# Antibody Fv mutants against a Bacillales Tudor domain-containing protein

The binder, an antibody Fv, covers a patch of strands and loops on a Tudor domain-containing protein from Bacillales, where aromatic side chains lie beside accessible backbone groups. All structures are computed, and each effect on binding is a judgment from how a structure predictor rates the interface, not a measurement.

Target: MRTVFLHLHDSGQANWNNVYFDFERIPVVGEYVGIKSDGDWYKVEMVVHTPFSKGMCAEVYAVKVDSQKEVKKKLDTAKSGVSFQ

Starting design: VH: DVQLQESGPSLVKPSQTLSLTCSVTGDSVTNDHWSWIRKFPGNRLEYMGYVSYIGFAKYNPSLKSRISITRDTSKNQYYLDLNSVTTEDTATYYCANLLEGYWGQGTLVTVSA VL: DIVLTQSPATLSVTPGNSVSLSCRASQSVYKNLHWYQQKSHESPRLLIKYASRRHSGIPSRFRGRGRGTRFRLSINSVETEDFGMYFCQQNYNELATFGGGTKLEIK

A model of the two together, with the target as the first chain:
Amino acid sequence: MRTVFLHLHDSGQANWNNVYFDFERIPVVGEYVGIKSDGDWYKVEMVVHTPFSKGMCAEVYAVKVDSQKEVKKKLDTAKSGVSFQ
Amino acid sequence: DVQLQESGPSLVKPSQTLSLTCSVTGDSVTNDHWSWIRKFPGNRLEYMGYVSYIGFAKYNPSLKSRISITRDTSKNQYYLDLNSVTTEDTATYYCANLLEGYWGQGTLVTVSA
Amino acid sequence: DIVLTQSPATLSVTPGNSVSLSCRASQSVYKNLHWYQQKSHESPRLLIKYASRRHSGIPSRFRGRGRGTRFRLSINSVETEDFGMYFCQQNYNELATFGGGTKLEIK
């Protein structure tokens, strides 16, 4: 398990919730993280690797998103995104 | 091995500033978050705050108007300044790295007239 | 603030018997709950990190379990050197908090 210092906020706001959380691997920019099963999703905006730290391995910054809208966008893009390019 | 050692005065008068130094060996203050914690008579522990590996500090809201945590990377030290102390600030003060569980030996600071 | 409530406040035990200490958090701290031992005139000694992971050099008679809001520290076959204070600490939030402690004393 890898300990990450996770910085979560709402879109367009500086209301950071800063928490340590364990992941199987460090999240990547553009991925989604959730910290509870019935909770909000956060889209990763920035990752800072901290190989010099013994207690954590990265800092991850993420913004709250609507999970249903994000899933719908992905599904609709696949259906409507047929391209001849 | 990482070692932390607190130093500073053991007696401070009310209304003065309590200033402590933590000397770190075996690791760099630029490698992690470094904390101050105090233990009151009666064994209650209070987290005071930390200075980050890039030099930003975060404080317990109960202390935010009185506390400053800073560092000197060239000396590999970090510091606690607590302003306007009262007898209620009498405690054993520890420097610590909580992510790894390293603590200094602690230093008793008494605030009295 | 994440409040940690420890029980019991005092626990009297005869060496050789087993005990269990409780720590309850006011909100989920997931597995970011740690256990310390502190004897008189000593620094806190980390016993268990992340609810269940023994720190290096800690005897196997110390065992932690739990997640979320409810955590326990078990000490099987208490030895005379085990008497002292025990604290839980959460490090989920960037600003840690500590429980009020359980004093383990000889019966």

Numbering runs sequentially along each chain rather than by an antibody scheme. Each mutant is built on and compared with the reference, the best design so far.

## Light-chain Tyr50Arg

Light-chain Tyr50Arg is predicted to strengthen binding and becomes the reference. In CDR-L2, arginine keeps the tyrosine's hydrogen bond to target Thr3 and adds a salt bridge with target Asp22. That charge pairing probably explains the gain.

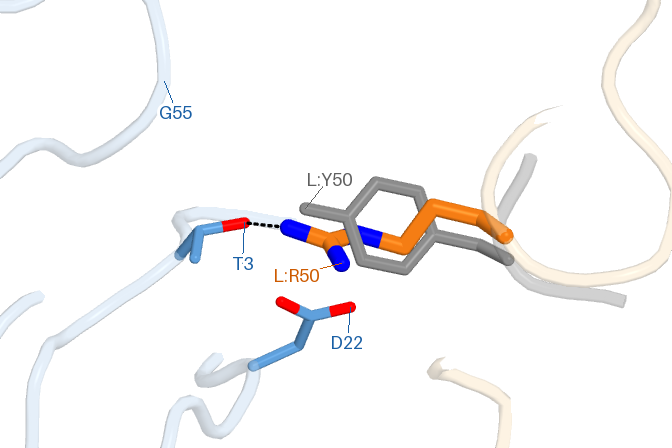
Light-chain Tyr50Arg with target Thr3, Asp22 and Gly55, showing the old side chain in gray, the new in orange and the target in blue. Throughout, dashed lines are the polar contacts of just the one model drawn; the text follows the consensus of the predictions, so the two can differ.

## Light-chain Tyr30Ala

Light-chain Tyr30Ala ranks worse and is dropped. The CDR-L1 tyrosine rests against target Phe21 and hydrogen-bonds to the backbone of target Ile35. Alanine still touches Phe21 but has no hydroxyl for that bond, a likely cost.

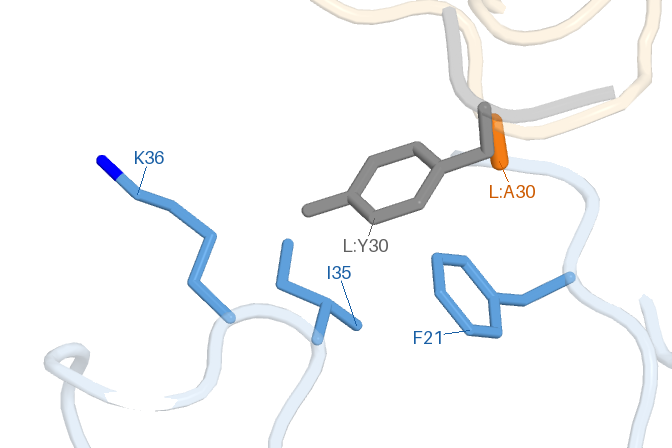
Light-chain Tyr30Ala with target Phe21, Ile35 and Lys36.

## Heavy-chain His33Phe / light-chain Tyr92Leu

Heavy-chain His33Phe / light-chain Tyr92Leu is expected to be a much weaker binder and is discarded. In CDR-H1, phenylalanine keeps histidine's packing against target Phe5 and Met56 but loses its hydrogen bond to target Tyr20. In CDR-L3, leucine retains target Val19, giving up the tyrosine's contact with Phe21 and its backbone pairing with Tyr20. Either change could be responsible.

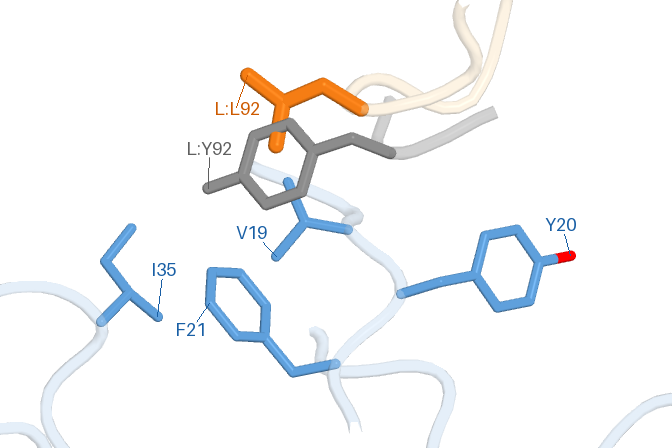
Light-chain Tyr92Leu with target Val19, Tyr20, Phe21 and Ile35.

## Light-chain Glu94Ala

Light-chain Glu94Ala ranks far lower, so glutamate stays. Alanine at this CDR-L3 position preserves the contact with target Phe5 and the backbone pairing with target Asn18, but neither packs against Asn18 nor offers it a side-chain hydrogen bond. The backbone link alone appears insufficient.

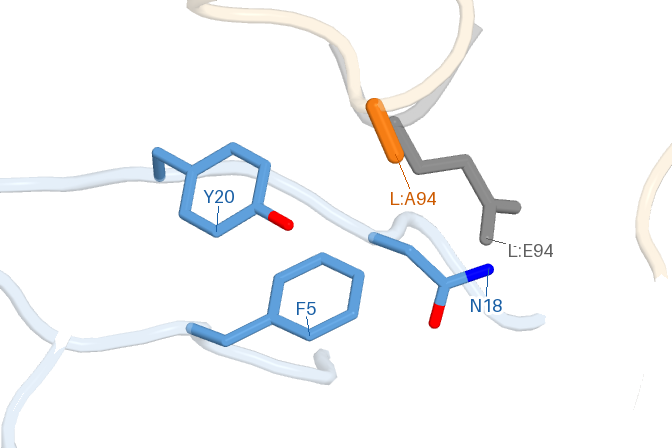
Light-chain Glu94Ala with target Phe5, Asn18 and Tyr20.

## Light-chain Asn91Asp

Light-chain Asn91Asp is expected to hurt badly and is rejected. The CDR-L3 asparagine lies against target Tyr20, but the mutant cannot be placed on the target reliably, so its contacts are unknown. Because the side chains are similar in size, a negative charge beside the aromatic ring is a plausible culprit.

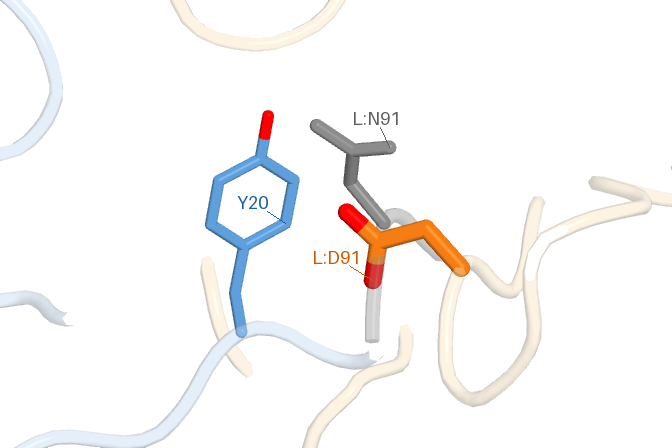
Light-chain Asn91Asp with target Tyr20.

## Heavy-chain Glu100Arg / light-chain Asn91Gly

Heavy-chain Glu100Arg / light-chain Asn91Gly ranks better, and both mutations enter the reference. In CDR-H3, arginine still packs against target Lys54, but loses glutamate's hydrogen bond to the target Gly55 backbone and brings like charges together. Glycine only grazes target Tyr20. Heavy-chain Asp32 gains packing against target Ser53, yet the contacts do not readily explain the improvement.

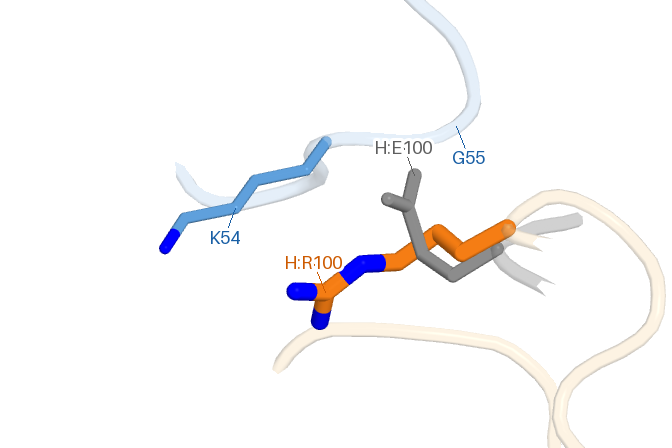
Heavy-chain Glu100Arg with target Lys54 and Gly55.

## Heavy-chain Asp32Glu / Lys58Arg

Heavy-chain Asp32Glu / Lys58Arg is expected to be a stronger binder and takes over as the reference. Glutamate in CDR-H1 keeps aspartate's packing and hydrogen bond with target Ser53, and its extra length reaches the backbone of target Lys54 and Gly55. Position 58 in CDR-H2 only brushes target Asn18 before and after. The new backbone hydrogen bonds offer a likely explanation, although neither mutation is tested alone.

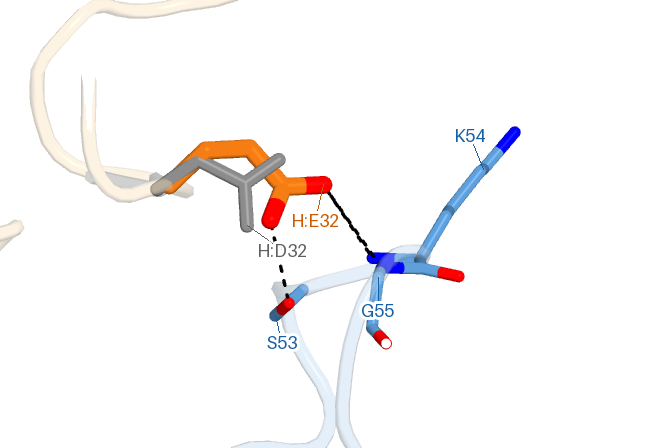
Heavy-chain Asp32Glu with target Ser53, Lys54 and Gly55.

## Heavy-chain Thr30Gln / light-chain Tyr30Arg

Heavy-chain Thr30Gln / light-chain Tyr30Arg is predicted to weaken binding and is not kept. The CDR-H1 position hardly meets target Phe52 with either residue. The light-chain arginine holds target Phe21 but loses tyrosine's packing and backbone hydrogen bond at target Ile35, echoing the alanine mutant.

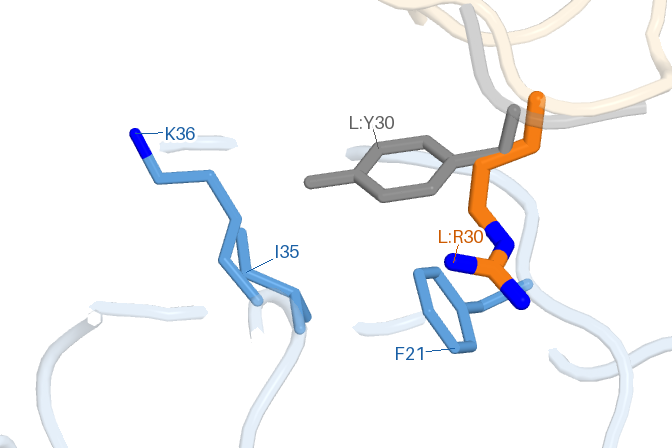
Light-chain Tyr30Arg with target Phe21, Ile35 and Lys36.

## Light-chain Arg50Phe / Tyr92Leu

Light-chain Arg50Phe / Tyr92Leu ranks much worse, leaving the reference unchanged. Phenylalanine lies against target Thr3, Tyr20 and Asp22 but cannot form the salt bridge. Leucine touches Tyr20 in place of Val19 and Phe21, and the backbone pairing disappears. Light-chain Glu94 also loses its packing and its backbone link to target Asn18, suggesting a wider disturbance of CDR-L3.

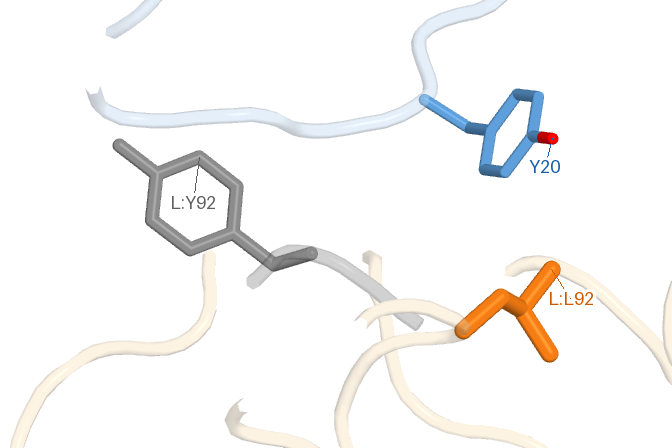
Light-chain Tyr92Leu with target Tyr20, the old binder superimposed on the new pose.

## Light-chain His55Ala

Light-chain His55Ala ranks about the same, and histidine is retained. Neither residue makes a lasting contact with the target from this CDR-L2 position, which fits the neutral result.

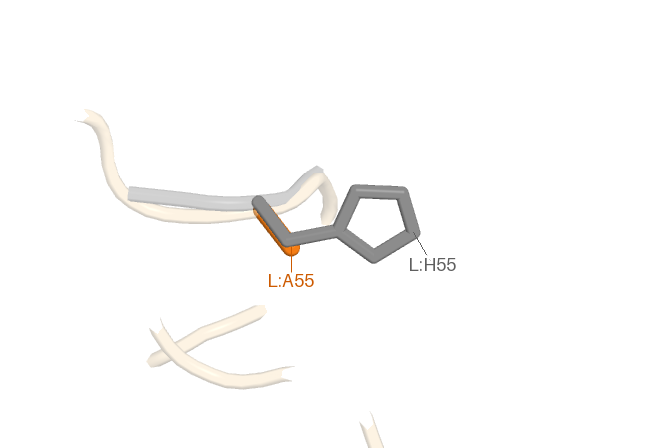
Light-chain His55Ala, with no target residue near enough to draw.

## Heavy-chain Tyr50Arg / light-chain Tyr30Trp

Heavy-chain Tyr50Arg / light-chain Tyr30Trp is predicted to weaken binding sharply and is set aside. Tryptophan keeps target Phe21 and Ile35 and adds Lys36, but lacks tyrosine's hydrogen bond to the Ile35 backbone. The CDR-H2 position only skims target Phe5 either way, though a new charge there may carry its own cost.

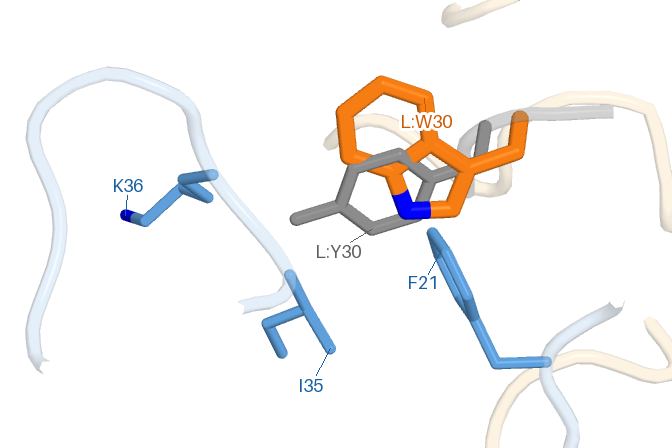
Light-chain Tyr30Trp with target Phe21, Ile35 and Lys36.

## Heavy-chain Gly101Asn / light-chain Arg50Tyr

Heavy-chain Gly101Asn / light-chain Arg50Tyr ranks far worse and goes no further. The restored tyrosine touches target Asp22 without a salt bridge, reversing the earlier gain. Position 101 makes no steady target contact, but replacing a flexible glycine may strain CDR-H3: nearby heavy-chain Leu99 loses target Gly55.

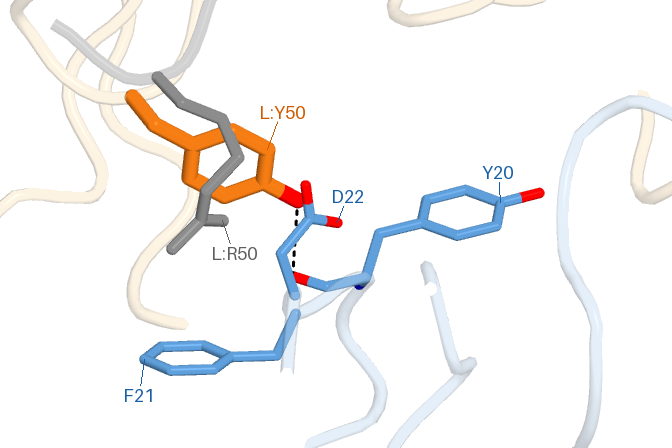
Light-chain Arg50Tyr with target Tyr20, Phe21 and Asp22, the old binder superimposed on the new pose.

## Heavy-chain Asn31Phe / light-chain Asn93Ile

Heavy-chain Asn31Phe / light-chain Asn93Ile is expected to hurt greatly and is dropped. Phenylalanine in CDR-H1 packs against target Phe52, as asparagine does. In CDR-L3, asparagine lightly touches target Asn17 through Tyr20, and isoleucine only Asn18 and Val19. These small differences do not account for the drop.

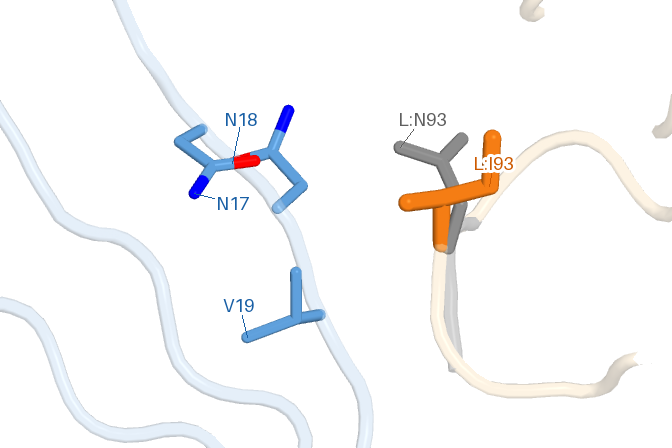
Light-chain Asn93Ile with target Asn17, Asn18 and Val19.

## Heavy-chain Leu99Ile / light-chain Glu94Asn

Heavy-chain Leu99Ile / light-chain Glu94Asn ranks much lower and is rejected. Isoleucine in CDR-H3 keeps target Tyr20 and Gly55 and adds Thr3. Asparagine hydrogen-bonds to target Asn17 and Asn18, but loses glutamate's packing against Phe5 and Asn18 and the backbone-to-backbone link. Light-chain Tyr30 also lets go of target Phe21 and Ile35, so the light chain appears to shift.

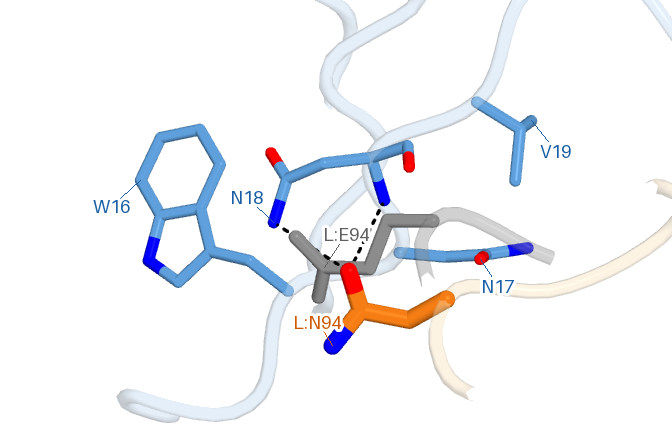
Light-chain Glu94Asn with target Trp16, Asn17, Asn18 and Val19, the old binder superimposed on the new pose.

## Heavy-chain Leu99Ile / light-chain Glu94Tyr

Heavy-chain Leu99Ile / light-chain Glu94Tyr is expected to be a weaker binder, so the reference stands. Isoleucine matches leucine's contacts. Tyrosine preserves the packing against target Phe5 and Asn18 and the backbone pairing, but not the side-chain hydrogen bond. The loss is milder than with asparagine on the same background, suggesting that those preserved contacts matter.

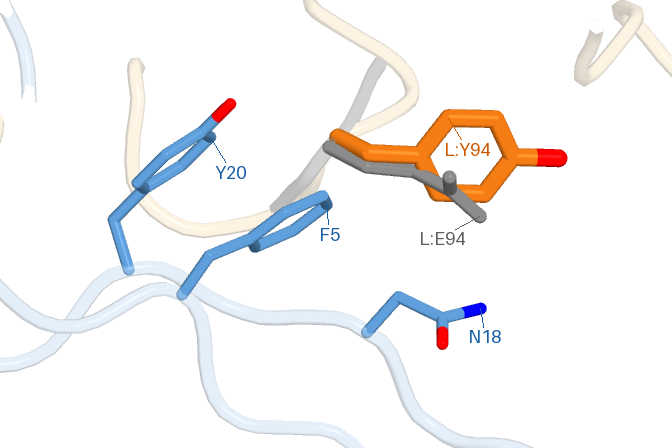
Light-chain Glu94Tyr with target Phe5, Asn18 and Tyr20.

## The final design

The best design carries heavy-chain Asp32Glu / Lys58Arg / Glu100Arg and light-chain Tyr50Arg / Asn91Gly. It ranks far better than the start, and its interface is predicted with confidence.

Final design: VH: DVQLQESGPSLVKPSQTLSLTCSVTGDSVTNEHWSWIRKFPGNRLEYMGYVSYIGFARYNPSLKSRISITRDTSKNQYYLDLNSVTTEDTATYYCANLLRGYWGQGTLVTVSA VL: DIVLTQSPATLSVTPGNSVSLSCRASQSVYKNLHWYQQKSHESPRLLIKRASRRHSGIPSRFRGRGRGTRFRLSINSVETEDFGMYFCQQGYNELATFGGGTKLEIK

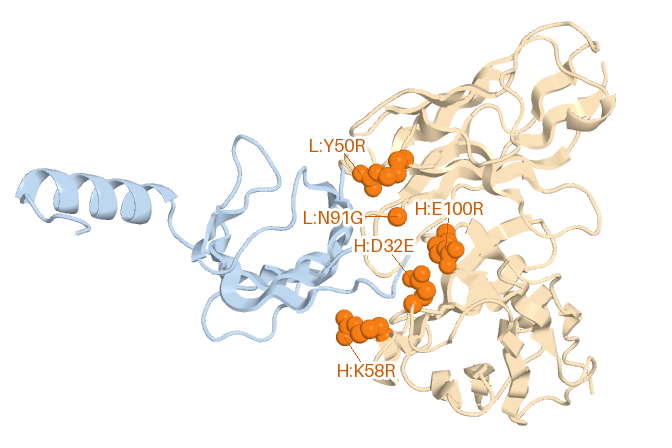
The final complex, with the target in pale blue, the binder in pale orange and side chains that differ from the start as orange spheres.

## What this target wants from a binder

Along the target's Asn18 to Asp22 strand, the predictions favor light-chain Glu94 for packing and hydrogen bonding, an aromatic Tyr92 over Val19 and Phe21, and a positive Arg50 facing Asp22. Light-chain position 30 does best with tyrosine, whose ring meets target Phe21 while its hydroxyl reaches the Ile35 backbone.

At the target's Phe52 to Met56 loop, the favored design offers the long, hydrogen-bonding heavy-chain Glu32. Heavy-chain His33, Leu99 and the unvaried Tyr53 supply packing around it.

The predictions argue against aspartate at light-chain 91 and against trading the polar contacts of light-chain 30, 50 and 94 for smaller or more hydrophobic side chains. Leucine at light-chain 92 and added hydrophobic bulk at heavy-chain 31 or light-chain 93 also look unfavorable, though each appears only alongside another mutation.